# Side-chain preferences at the interface between a minibinder and a bacterial ABM domain

One arginine stood out in the site studied on this bacterial ABM domain-containing protein. It projected from a helix bearing exposed leucines and alanines, offering both a positive charge and a long nonpolar stem. The starting minibinder, 65 residues long, met this surface with two helices and a C-terminal tail. All structures and binding outcomes described here were computed predictions, and none was measured in the laboratory.

Target sequence: MAVKIIIVRRVPREKEEDLRPLLLKMRALANTCPGYISGETLINYDDPEERLVISSWRALENWQDWVEDPRRRELQSQVDALLGSETLYSIYYNG

Starting binder sequence: NLRERMIRDTIAEIESLIRQIRETSKKADGGSSEAQKKLENLIHDLIVDLIFLGMILNGDERTDV

A model of the two together, with the target as the first chain:
Amino acid sequence: MAVKIIIVRRVPREKEEDLRPLLLKMRALANTCPGYISGETLINYDDPEERLVISSWRALENWQDWVEDPRRRELQSQVDALLGSETLYSIYYNG
Amino acid sequence: NLRERMIRDTIAEIESLIRQIRETSKKADGGSSEAQKKLENLIHDLIVDLIFLGMILNGDERTDV
Repeated sequence: MAVKIIIVRRVPREKEEDLRPLLLKMRALANTCPGYISGETLINYDDPEERLVISSWRALENWQDWVEDPRRRELQSQVDALLGSETLYSIYYNG
Repeated sequence: NLRERMIRDTIAEIESLIRQIRETSKKADGGSSEAQKKLENLIHDLIVDLIFLGMILNGDERTDV
């Protein structure tokens, strides 16, 4: 069962340059993981520091394996430290 | 500036990974199962860096996960 993972994060303007290589590297890593389909980042028109990330995976199990990937955990830890908060995920599937 | 720095740093990391692959390959040829696992991990890291470099060169329009 395919899933879409929703992340809403706030990226202060002054942190964007440091964050970009981390997130891009994480995307590169995800492309080597089974079941990754695609992702996109949307910017809130009325609040440009707010980002909506939509990540698509072929199965929930694929995303769960990705979450536990040690390389992903290291990159995610750096992202969370840079932003000062934990990343929160919402899991959706087609009804 | 950021794009140039990312390219430069990634190329340096790729060069380092290639050196480590060469060294680890010698130990794996000697029969070390731990060297073989390390070699697999180094090759995976190299693949990730090549994908990353390709994203940078294409304008890094997909920066999410």

In the starting model, the binder's first helix touched target E17, R20, P21 and K25, and its second lay across target L24, A28 and L29. The tail ran past the arginine, R27, toward the target's strands. Each design was made by scripted substitution of the incumbent, the best design up to that point.

## The face of the second helix

The first design carried V48→D, replacing a binder valine that rested on target K25, A28 and L29. The model judged it far less likely to bind than the starting sequence, which remained the incumbent. The binder could no longer be placed reliably, so no new contacts could be assigned. Burying a carboxylate against alanine and leucine was probably too costly, even with a lysine nearby.

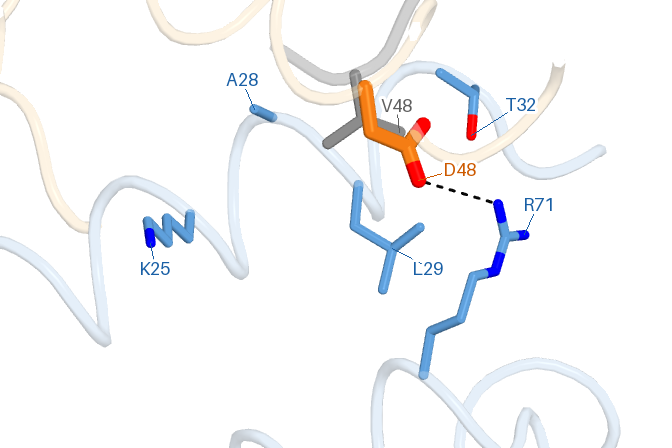
Binder V48→D near target K25, A28 and L29, with the old side chain in gray, the new one in orange and target residues in blue. Only one of the repeated predictions is pictured each time, with dashes for its possible hydrogen bonds; the text goes by what most predictions agree on, which may be fewer bonds.

Two turns along, M55→K replaced a methionine that covered target L24, R27 and A28. Predicted binding became less likely, and the substitution was dropped. The lysine touched only R27, bringing like charges together, while binder E61 gained a backbone hydrogen bond to target R20. Repulsion and lost nonpolar contact may both have contributed.

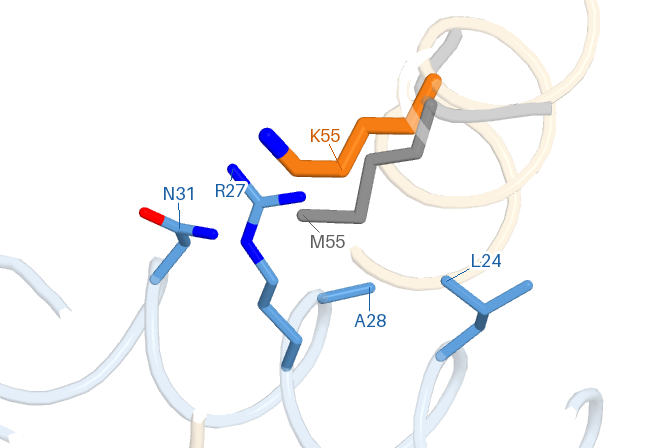
Binder M55→K with target L24, R27, A28 and N31.

## The tail and the N-terminal edge

E61→L altered a tail glutamate that had no lasting contact with the target. This design was more likely to bind, by the model, and became the incumbent. The leucine lay against target L24 and made a backbone hydrogen bond to R20. Further hydrogen bonds linked binder D60, D64 and V65 to target R27, T41 and R9, respectively, suggesting that a nonpolar foothold had helped seat the tail.

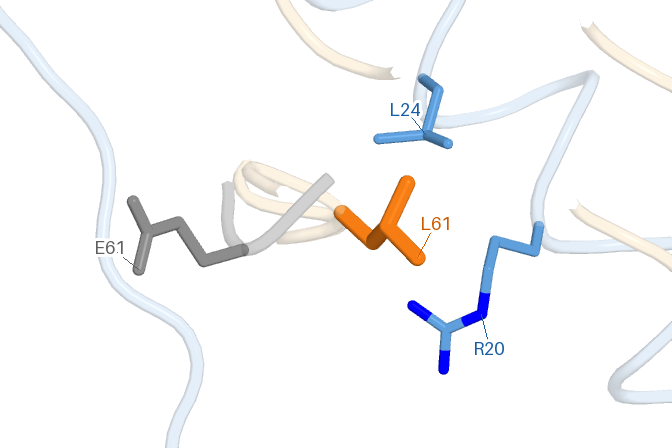
Binder E61→L beside target R20 and L24.

D64→N neutralized an aspartate that touched target G39 and E40 and hydrogen-bonded to the backbone and side chain of T41. The predicted likelihood of binding hardly moved, and the incumbent stood. The asparagine bonded instead to target R27 and the backbone of G39, apparently an even exchange.

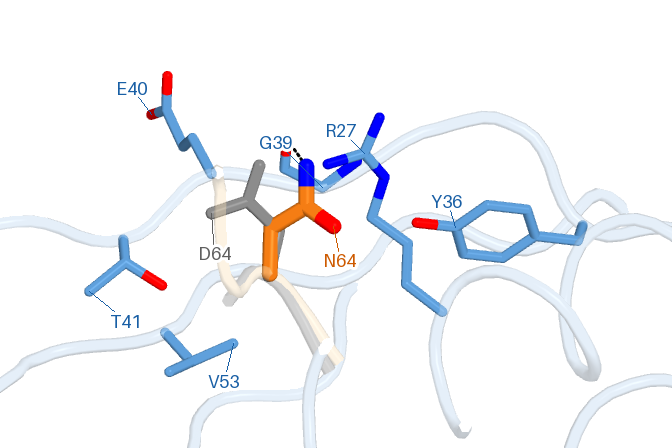
Binder D64→N among target R27, G39, E40 and T41.

D64→H replaced the same aspartate, on target G39, E40 and T41, with a ring. The model found binding about as likely as before, so D64 stayed. Histidine preserved the bonds to T41 and reached target R27, although binder D60 lost its backbone bond to that arginine. A negative charge seemed unnecessary at this position.

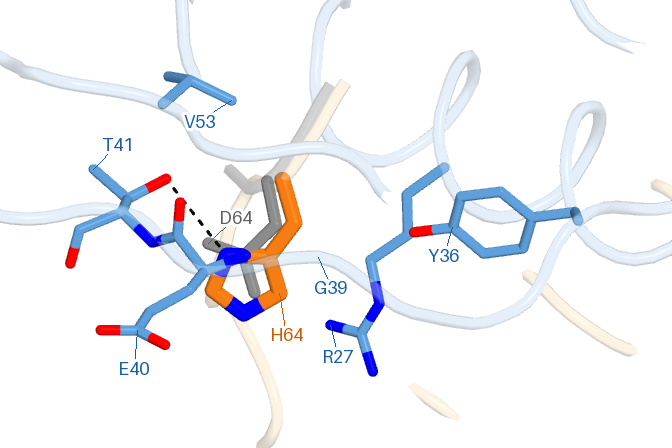
Binder D64→H with target R27 and strand residues G39, E40 and T41.

At the binder's other end, L2→I changed a leucine lying against target E17 and R20. This left the modelled chance of binding essentially level, and leucine was retained. Isoleucine touched only E17, which suggested that its contact with R20 was dispensable.

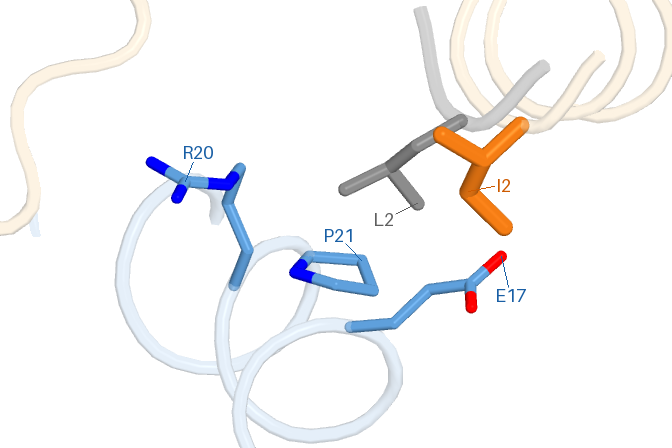
Binder L2→I near target E17, R20 and P21.

L61→K put a charge in place of the leucine that met target L24 and bonded through the backbone to R20. By the model, the design was less likely to bind, and it was set aside. The lysine found no stable partner, binder D60 lost its backbone bond to target R27, and binder D64 lost contact with target E40 and the T41 backbone. A positive charge near the target's arginines may have loosened the tail.

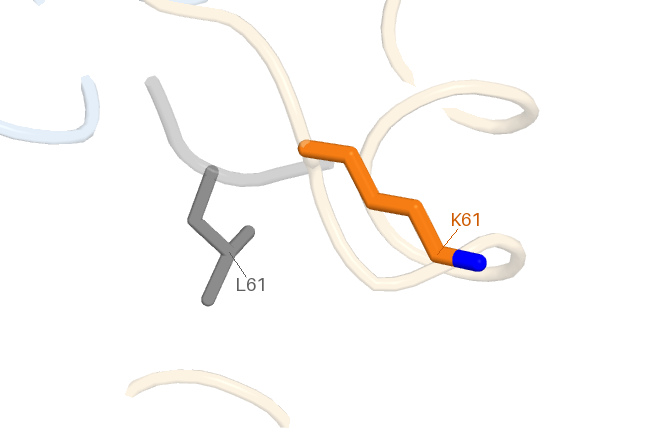
Binder L61→K, with the old binder laid onto the new pose and no target residue close enough to draw.

T63→A shortened a threonine that touched target R20 and L23 and made a backbone hydrogen bond to T41. Binding was predicted to be about equally likely, leaving the incumbent in place. Alanine kept the L23 contact and the backbone bond, though binder D64 lost its bonds to target T41. The main chain may have mattered more here than the side chain.

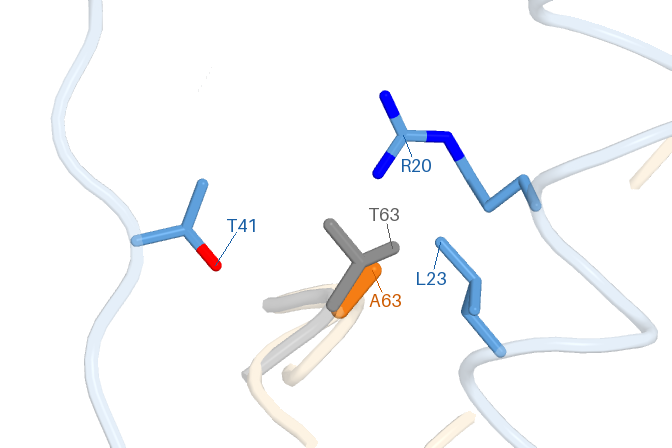
Binder T63→A beside target R20, L23 and T41.

## The surface around target L24 and K25

The next design combined E13→K + L61→D + V65→Q. Binder E13 had formed a salt bridge with target K25, L61 had engaged target R20 and L24, and V65 had nestled against target L23, M26 and R27 with a backbone bond to R9. The model rated it about as likely to bind as the incumbent, which was kept. None of the new residues held a steady contact, and binder D60 and R62 lost their backbone bonds to target R27, while binder F52 gained target P21. The contacts did not explain why such losses were tolerated.

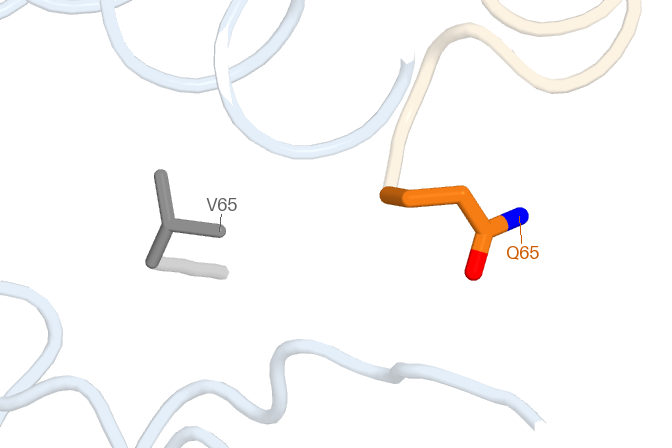
Binder V65→Q, with the old binder superimposed on the new pose and no target residue near enough to show.

In N41→E + F52→D + V65→A, the outgoing asparagine had hydrogen-bonded to target R71, the phenylalanine had covered L24 and K25, and the valine had met R9, L23, M26 and R27. The combination lowered the predicted likelihood of binding and was discarded. Binder E41 made a backbone bond to target R71, and A65 kept target M26 and R27 while bonding to S55. Binder D52 touched only target K25. Placing a carboxylate beside target L24 was a plausible cause, although its effect was not isolated.

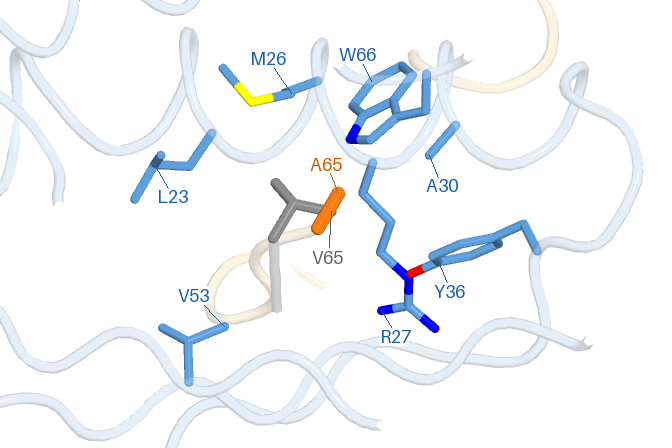
Binder V65→A among target L23, M26, R27 and W66.

F52→M alone then replaced the ring over target L24 and K25 with a flexible nonpolar chain. Binding became more likely in the model, and this design, now carrying L61 and M52, took over as incumbent. Methionine kept those partners and added target P21. Binder I56 reached target L24, binder R5 bonded to the backbone of target E17, and binder L61 settled against target R20, while binder V48 lost target K25. Methionine probably followed the helix surface more closely than the rigid ring had.

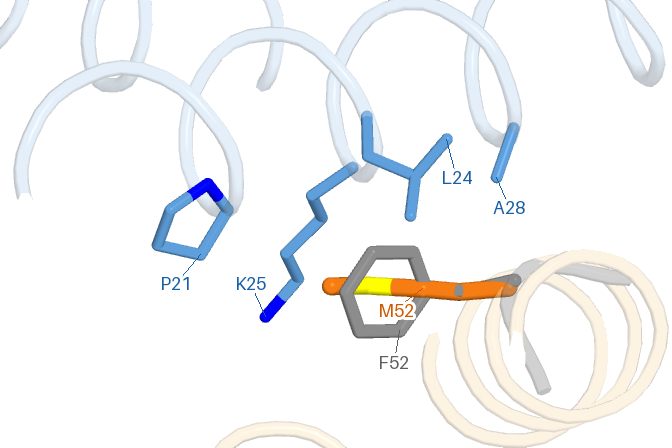
Binder F52→M with target P21, L24, K25 and A28.

L2→F + M55→I + L61→M exchanged one set of nonpolar residues for another. Binder L2 had touched target E17 and R20, M55 had spanned target L24, R27 and A28, and L61 had engaged target R20. The design was computed to be less likely to bind and was not adopted. F2 added target P21, I55 lost target L24, and M61 moved from R20 to L24, while binder D64 lost its bonds to target T41. Isoleucine's shorter reach or the shifted tail could have been responsible.

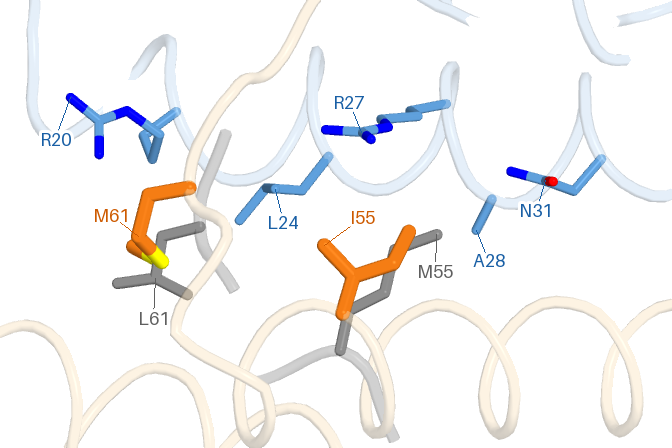
Binder M55→I and L61→M near target R20, L24, R27 and A28.

## The periphery of the helices

N41→D introduced a charge where the binder made a backbone hydrogen bond to target R71. The model saw no clear difference in the likelihood of binding, and N41 remained. Aspartate kept the bond and added a salt bridge to R71. Ion pairs at an interface's edge compete with water, which may explain the lack of benefit.

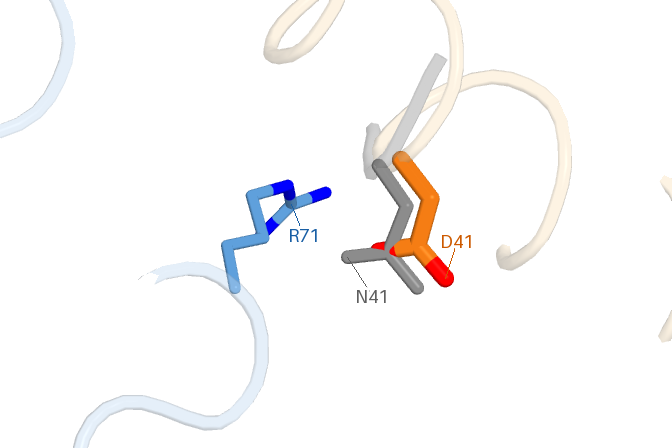
Binder N41→D beside target R71.

A28→V enlarged an alanine in the binder's first helix that had no persistent target contact. Predicted binding was about as likely as before, and the incumbent held. Valine also stayed clear of the target, consistent with a position outside the interface, although binder V65 picked up target L23.

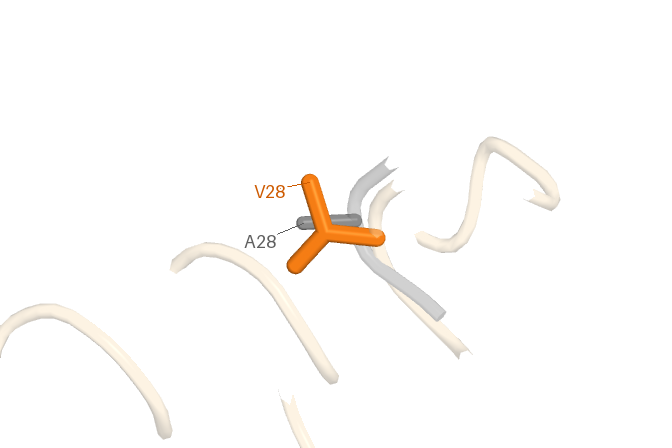
Binder A28→V, with no target residue close enough to draw.

## The central patch and its flanks

E13→R + M52→A + D60→E altered the binder's salt bridges from E13 to target K25 and from D60 to target R27, along with the methionine covering target P21, L24 and K25. This design was far less likely to bind, by the model, and was rejected. Binder R13 faced the like charge of target K25, A52 only grazed target L24 and A28, and E60 merely brushed L24. Because an earlier combination had tolerated charge reversal at position 13, lost packing at 52 or disturbance of the tail seemed the likelier cause.

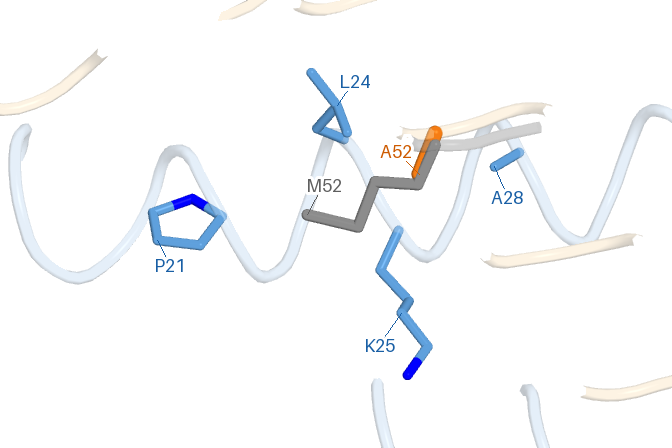
Binder M52→A with target P21, L24, K25 and A28.

V48→L added one carbon to the valine seated on target A28 and L29. The predicted chance of binding fell sharply, so valine stayed. Leucine touched L29 but not A28, and binder H44 lost its hydrogen bond to target T32. Together with the aspartate result, this suggested a close-fitting site that required a side chain both compact and nonpolar.

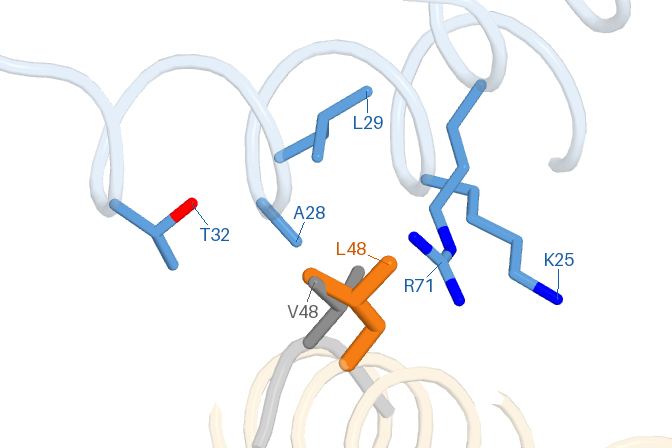
Binder V48→L near target A28, L29 and T32.

L2→E + L61→F + R62→A replaced the leucine on target E17 and R20, the tail leucine on R20, and an arginine that lay against target R27, despite their like charges, and made a backbone bond to it. The model found the design less likely to bind, and the incumbent continued. Binder E2 formed a salt bridge with target R20 but sat near the negative E17. F61 touched R20 without the backbone bond, A62 had no steady partner, and binder T63 slipped off target R20 and L23. Lost tail contacts may have outweighed any relief from repulsion between the arginines.

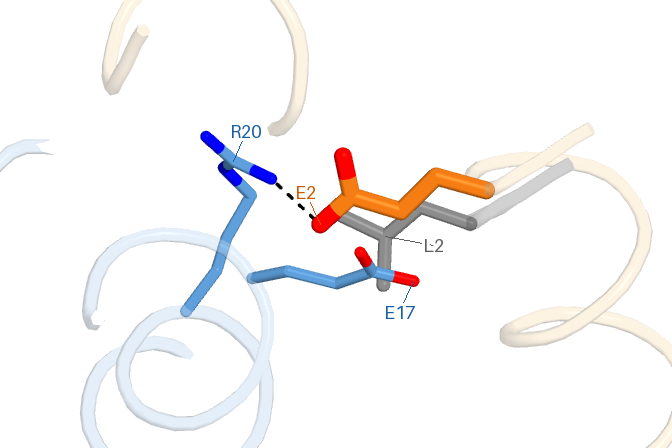
Binder L2→E beside target E17 and R20.

K27→E + M55→W + V65→I involved a binder lysine without lasting target contact, the methionine over target L24, R27 and A28, and the terminal valine, which touched target M26 and R27 and bonded to R9. The modelled likelihood of binding rose, making this the incumbent. Binder E27 remained unengaged, while W55 kept the methionine's partners and extended to target N31. I65 kept the valine's partners and added target L23 and W66. Broader nonpolar coverage was the probable benefit, but no single substitution could be credited.

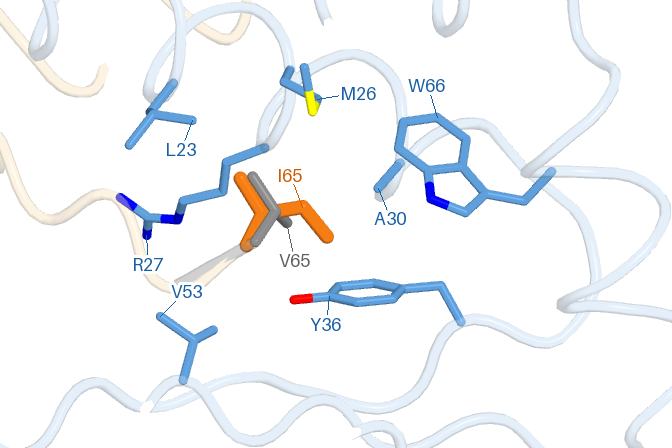
Binder V65→I among target L23, M26, R27 and W66.

## The interface as a whole

That design was the best overall. It carried K27→E + F52→M + M55→W + E61→L + V65→I and was predicted to be far more likely to bind than the starting binder.

Final binder sequence: NLRERMIRDTIAEIESLIRQIRETSKEADGGSSEAQKKLENLIHDLIVDLIMLGWILNGDLRTDI

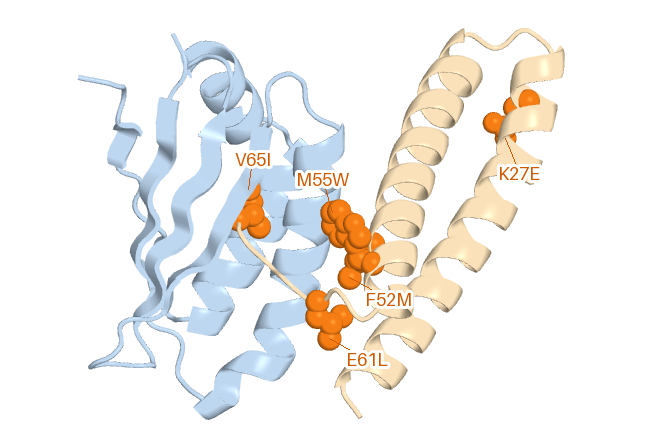
The final complex, with the target in pale blue, the binder in pale orange and side chains that differ from the start as orange spheres.

The predictions favored a nonpolar helix face fitted to target P21, L24, A28 and L29. On the binder, this meant a compact valine at 48, a flexible methionine at 52, and a long or broad uncharged residue at 55 that reached both target L24 and R27. Charged or enlarged replacements at 48 and lysine at 55 were disfavored, as were combinations placing aspartate or alanine at 52.

In the tail, the predictions favored leucine at 61 over glutamate or lysine, generally alongside backbone hydrogen bonds to target R20, R27 and T41, although one combination shed several tail contacts without penalty. Isoleucine at 65, like tryptophan at 55, was supported only in combination. Position 64 accepted several polar side chains, and an added salt bridge at 41 brought no clear gain. Overall, the model favored nonpolar side chains sized to the target helix, with charges kept away from the central patch.